Reshaping a nanobody against a MarR family regulator

A binder at this site faces a largely helical surface where charged, hydroxyl-bearing and oily side chains lie close together. Covering oily groups is generally favorable, but polar groups that lose their water need new partners. The target is a MarR family transcriptional regulator from Polynucleobacter, and the binder is a nanobody with the binding loops CDR1, CDR2 and CDR3. All structures and effects on binding described here are computed predictions, not laboratory measurements.

Target sequence: MLEYLSKIDKARSINKSYHLNDRQVLILDYICEKYLTNKACHVKEIILLKTVGSQATLHAVTKELARLDLIKVGIDSVDNRIKNVLPTSLALKRLKTLVAIFMDSP

Starting nanobody: QVQLQESGGGLVQAGGSLRLSCAASERTFRILFMGWFRQAPGREREFLAQIAWDTGRTYYAESVKDRTTISRDNAKNTVYLEMNNLNADDTGIYFCAADVLTLLAIRPFYDYWGQGTQVTVSS

Numbering runs sequentially along each chain rather than following an antibody scheme. Each step replaces nanobody residues in the best design so far, and only improvements are carried forward.

Step 1 changes Arg30 to Asn in CDR1 and Asp54 to Glu in CDR2. Arg30 hydrogen-bonds to target Tyr35, while Asp54 lies against target Thr88 and hydrogen-bonds to the side chain and backbone of target Ser89. The variant is predicted to bind more weakly. It has no reliable placement on the target, though altered side-chain reach could upset either set of bonds.

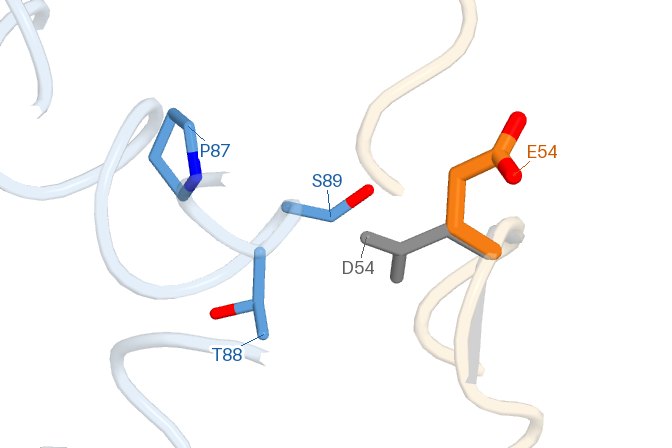
Asp54 to Glu on the earlier pose, with the old side chain gray, the new one orange, and target Pro87, Thr88 and Ser89 blue. Here and below, any dashes link polar atoms that lie close in one sampled model; a bond that most other predictions lack is treated as absent in the text.

Step 2 changes Arg30 to Pro and Leu32 to Pro in CDR1. Arg30 meets target Tyr35; Leu32 rests against target Ser89 and Leu92, its backbone hydrogen-bonding to that serine. The modelled interface deteriorates. No dependable arrangement emerges, perhaps because proline restricts the loop and lacks a backbone amide hydrogen.

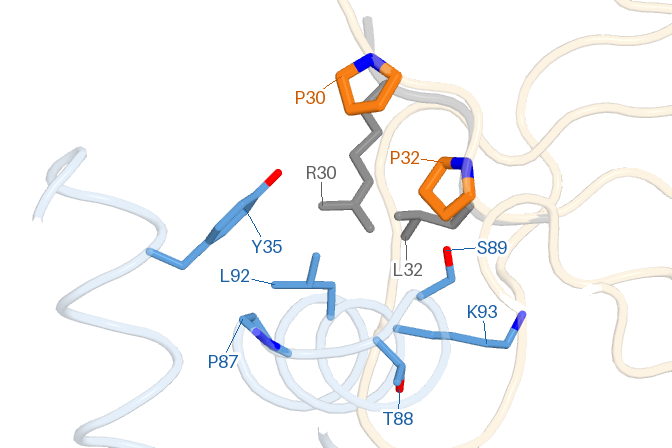
Arg30 to Pro and Leu32 to Pro on the earlier pose, near target Tyr35, Ser89 and Leu92.

Step 3 pairs Leu32 to Val with Ala105 to Gly in CDR3. The leucine covers target Ser89 and Leu92, and the alanine grazes target Lys96. Predicted binding weakens, and the new contacts are uncertain. Valine may fall short, or glycine may loosen CDR3.

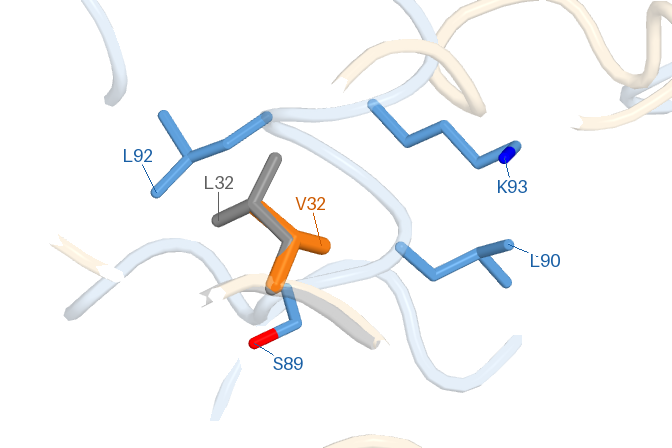
Leu32 to Val on the earlier pose, near target Ser89, Leu90, Leu92 and Lys93.

Step 4 changes only Leu32 to Thr, at the same contact with target Ser89 and Leu92. The nanobody is predicted to bind more weakly and cannot be placed reliably. Threonine is shorter and more polar, suggesting that leucine's nonpolar reach matters here.

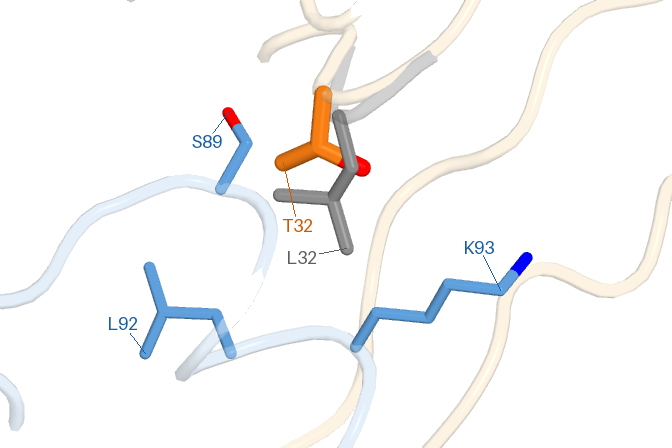
Leu32 to Thr on the earlier pose, near target Ser89, Leu92 and Lys93.

Step 5 changes Asp99 to Phe and Ile106 to Asp in CDR3. Asp99 forms salt bridges with target Lys93 and Lys96, while Ile106 brushes target Ala100. The modelled interface deteriorates, leaving no clear docking position. Losing the lysines' negative partner is a plausible cause, although neither replacement is isolated.

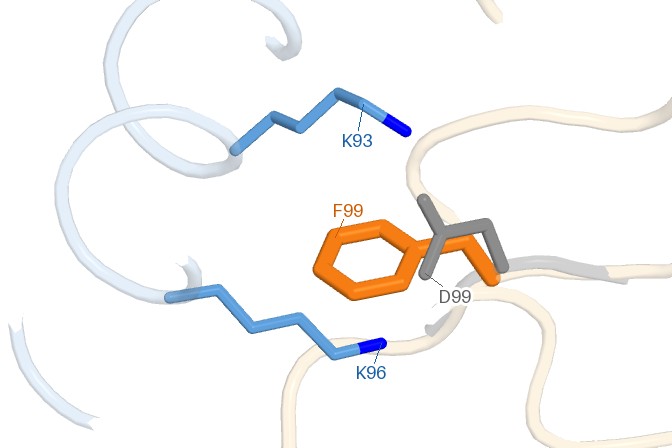
Asp99 to Phe on the earlier pose, near target Lys93 and Lys96.

Step 6 changes Ile106 to Gln alone, at that glancing contact with target Ala100. This design is predicted to bind more tightly and becomes the best design so far. Gln106 has no lasting target contact, but the nanobody's Asp99 now nestles against target Lys93. The benefit may be indirect, through the way CDR3 settles.

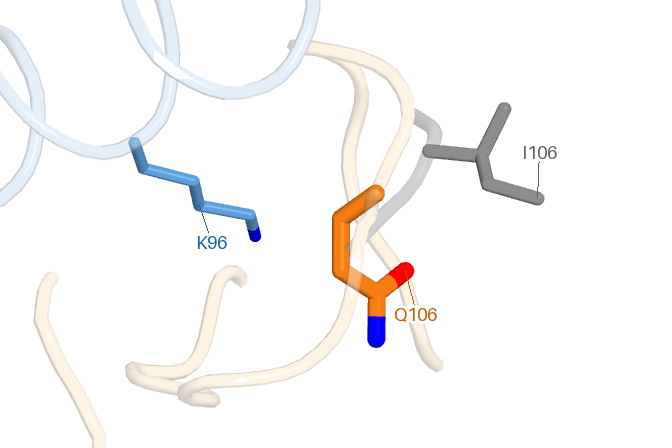
Ile106 to Gln, shown with target Lys96.

Step 7 changes Leu103 to Val and Asp111 to Phe in CDR3. Leu103 has no consistent partner, whereas Asp111 forms a salt bridge with target Lys96. Predicted binding is far weaker, with no trustworthy pose. The lost charge pair seems the likelier cause, but valine may contribute.

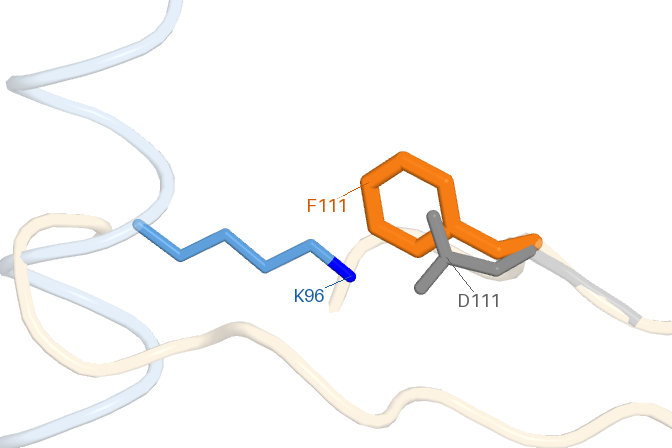
Asp111 to Phe on the earlier pose, near target Lys96.

Step 8 changes Leu103 to Phe, where the leucine makes no sustained contact. The modelled interface improves, and the replacement is kept alongside Gln106. Phe103 lies against target Leu36, Leu95, Lys96 and Val99. Its ring probably reaches an oily patch, including the lysine's hydrocarbon stem, that leucine leaves uncovered.

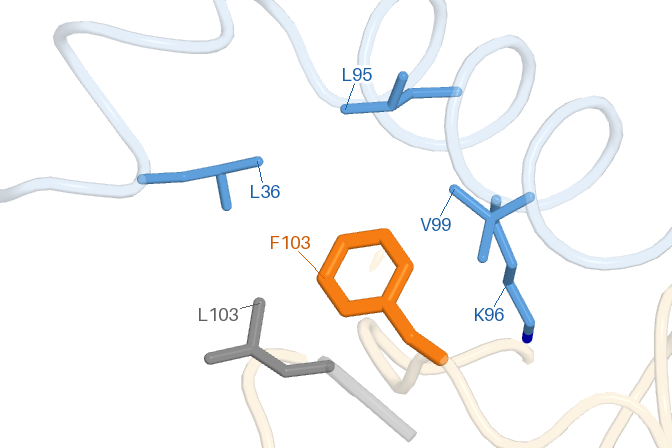
Leu103 to Phe, with target Leu36, Leu95, Lys96 and Val99.

Step 9 combines Leu32 to Trp with Asp54 to Glu. Both old residues hydrogen-bond to target Ser89, and Leu32 now touches target Lys93 as well as Leu92. The variant is predicted to bind much more weakly. Its placement is unresolved, but the larger side chains may crowd the serine.

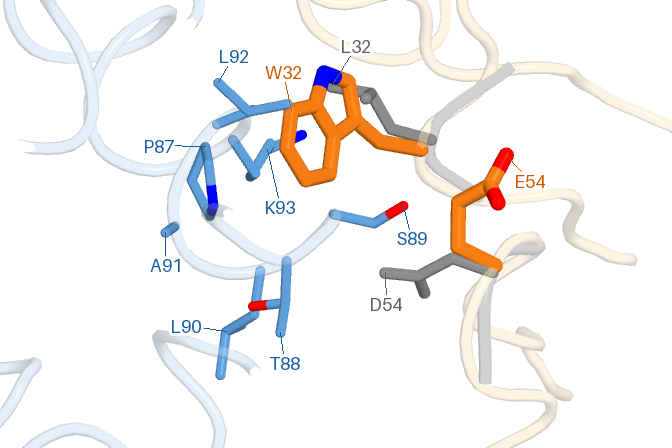
Leu32 to Trp and Asp54 to Glu on the earlier pose, near target Pro87 through Lys93.

Step 10 changes Phe33 to Ala in CDR1, where the ring sits against target Ser89, Leu90 and Lys93. The modelled interface deteriorates sharply, and no convincing pose remains. A methyl group presumably cannot cover the same surface.

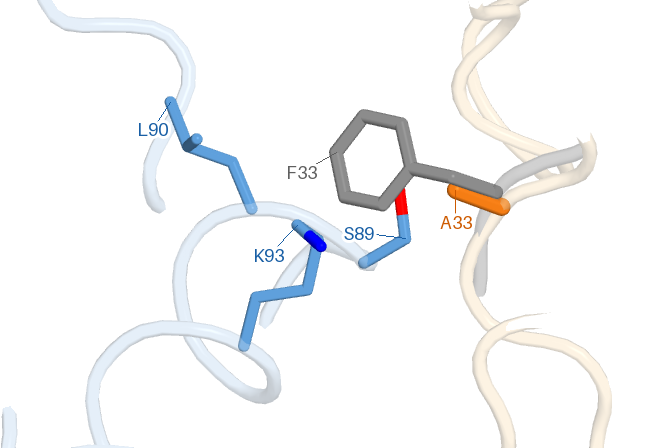
Phe33 to Ala, with target Ser89, Leu90 and Lys93.

Step 11 changes Phe33 to Ser, facing those same target residues. Predicted binding is much weaker, with uncertain geometry. A small hydroxyl-bearing side chain apparently cannot substitute for the ring either.

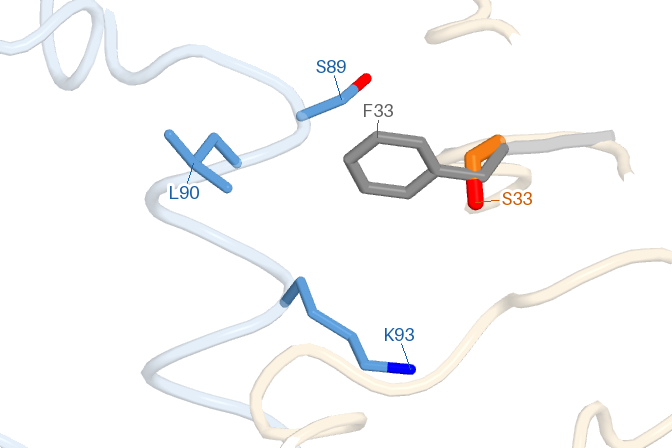
Phe33 to Ser on the earlier pose, near target Ser89, Leu90 and Lys93.

Step 12 changes Ile31 to Pro, at a CDR1 position that only skims target Ser89. The nanobody is predicted to bind far more weakly and has no reliable pose. So light a contact does not explain this; proline may distort the backbone that positions the neighboring Leu32 and Phe33.

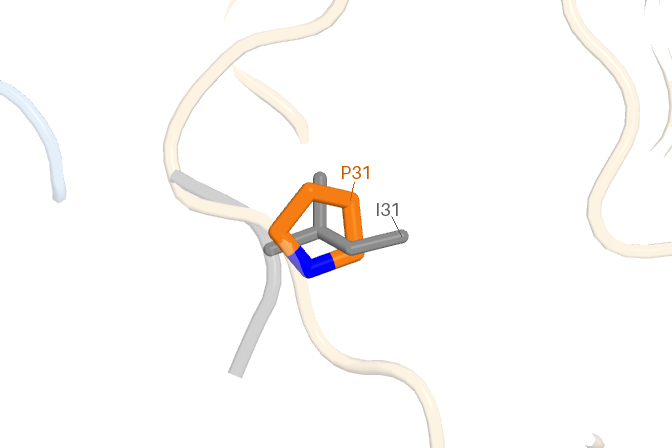
Ile31 to Pro on the earlier pose, with no target residue close enough to draw.

Step 13 changes Arg57 to Pro in CDR2, where arginine forms a salt bridge with target Asp69. The modelled interface deteriorates greatly, and its contacts become uncertain. Both the missing charge and a constrained backbone could be responsible.

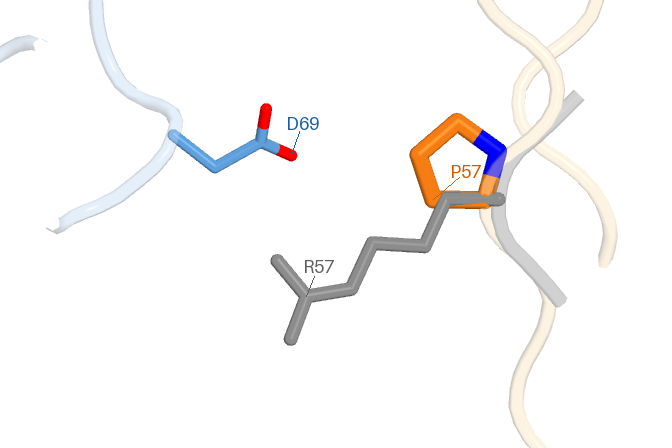
Arg57 to Pro on the earlier pose, near target Asp69.

Step 14 joins Phe33 to Leu with Leu101 to Ala in CDR3. Phe33 covers target Ser89, Leu90 and Lys93, and Leu101 leans on target Leu92. Much weaker binding is predicted, without a settled pose. Both replacements shrink nonpolar side chains, so either could leave a gap.

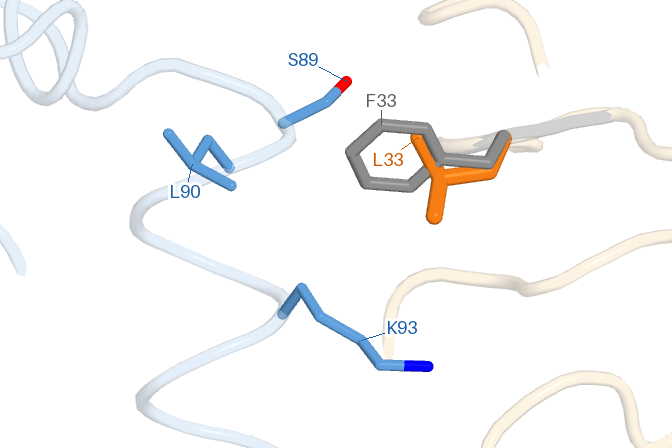
Phe33 to Leu on the earlier pose, near target Ser89, Leu90 and Lys93.

Step 15 changes Arg57 to Lys and Asp99 to Gly. Arg57 pairs with target Asp69, and Asp99 with target Lys93 and Lys96. The variant is predicted to bind far more weakly and cannot be positioned with confidence. Lysine preserves a charge while glycine removes one, which points toward position 99 without proving it.

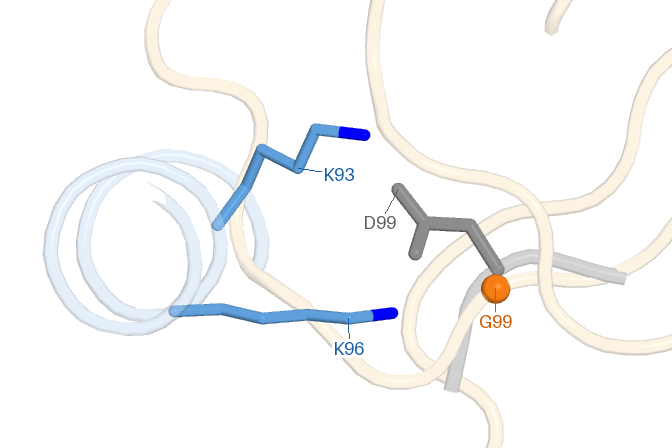
Asp99 to Gly on the earlier pose, near target Lys93 and Lys96.

Step 16 changes Trp53 to Ser in CDR2 and Thr102 to Asn in CDR3. The old residues lightly touch target Ser89 and Lys96, respectively. Tighter binding is predicted, so both replacements enter the best design so far. The new residues make the same faint contacts, which neither explain the gain nor show which replacement supplies it.

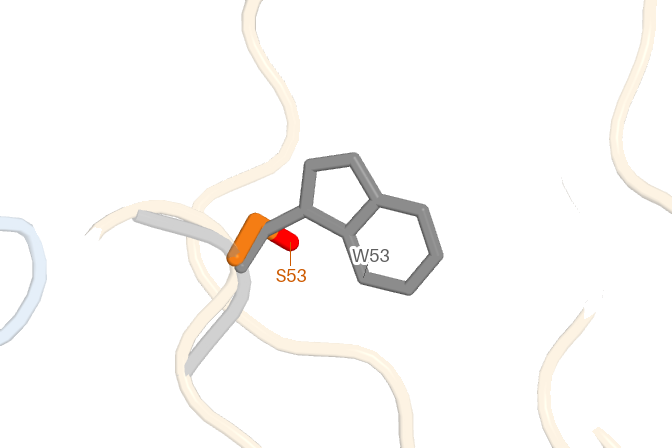
Trp53 to Ser, with no target residue close enough to draw.

Step 17 changes Arg30 to Asn alone. The arginine hydrogen-bonds to target Tyr35 and by now also rests on target Leu92. The modelled interface deteriorates. Asn30 merely grazes the tyrosine, probably because it is too short, and a new hydrogen bond from nanobody Tyr59 to target Asp69 does not make up the loss.

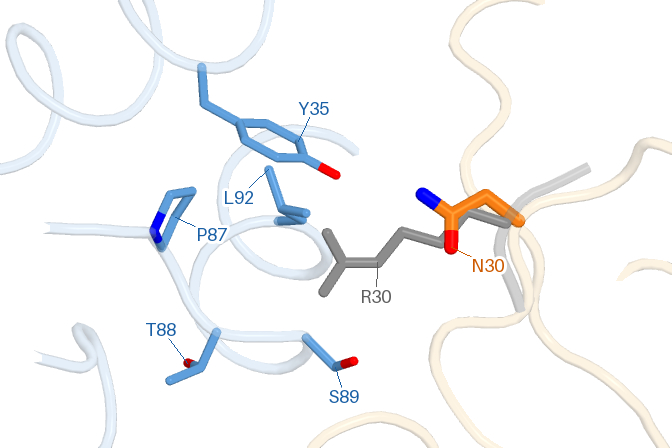
Arg30 to Asn, with target Tyr35, Ser89 and Leu92.

Step 18 changes Asn102 to Gln and Phe103 to Trp. Asn102 brushes target Lys96, while Phe103 covers target Leu36, Leu95, Lys96 and Val99. The design is predicted to bind much more weakly. The pose shifts, neither new residue holds a steady contact, and nanobody Leu101 leaves target Leu92. Tryptophan may be too bulky for the patch, though glutamine could share responsibility.

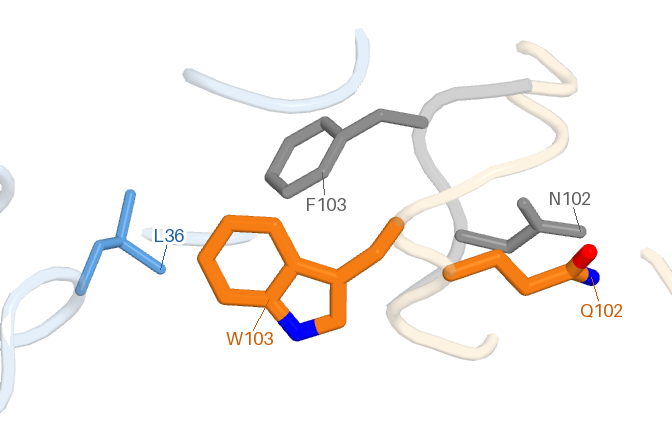
Phe103 to Trp and Asn102 to Gln near target Leu36, with the old binder laid onto the new pose.

The best design overall comes from step 16 and carries Trp53 to Ser, Thr102 to Asn, Leu103 to Phe and Ile106 to Gln. It is predicted to bind much more tightly than the starting nanobody, and its interface is modelled with moderate confidence.

Final nanobody: QVQLQESGGGLVQAGGSLRLSCAASERTFRILFMGWFRQAPGREREFLAQIASDTGRTYYAESVKDRTTISRDNAKNTVYLEMNNLNADDTGIYFCAADVLNFLAQRPFYDYWGQGTQVTVSS

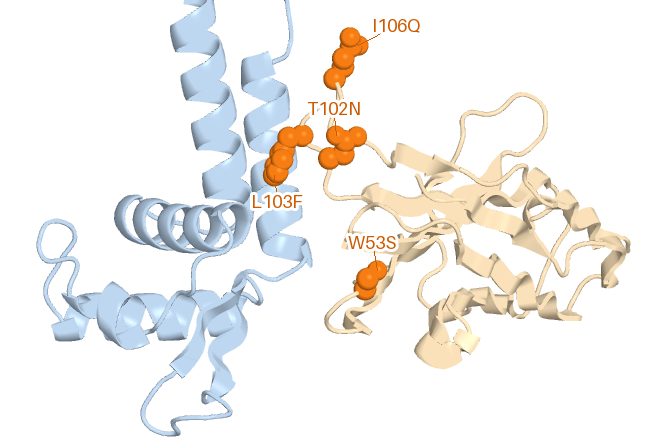
The final complex, with the target pale blue, the binder pale orange, and side chains that differ from the start as orange spheres.

Against this target, the predictions favor nonpolar side chains of the right size: Leu32, Phe33 and Leu101 along the target helix from Ser89 to Lys93, and Phe103 on the patch around target Leu36, Leu95 and Val99. Around these they favor matched polar partners, with acidic Asp99 and Asp111 facing the target's lysines, positive Arg57 facing target Asp69, Asp54 bonding to target Ser89, and a long Arg30 reaching target Tyr35. The evidence for nanobody positions 54, 99, 101 and 111 is less direct, since each changes only alongside another.

At the fringe, the predictions favor uncharged polar residues: Gln106, and Ser53 together with Asn102. They argue against prolines at the CDR1 and CDR2 positions tried, shrinking residues 30, 32 or 33, removing salt-bridging charges, and probably enlarging residue 103 beyond phenylalanine.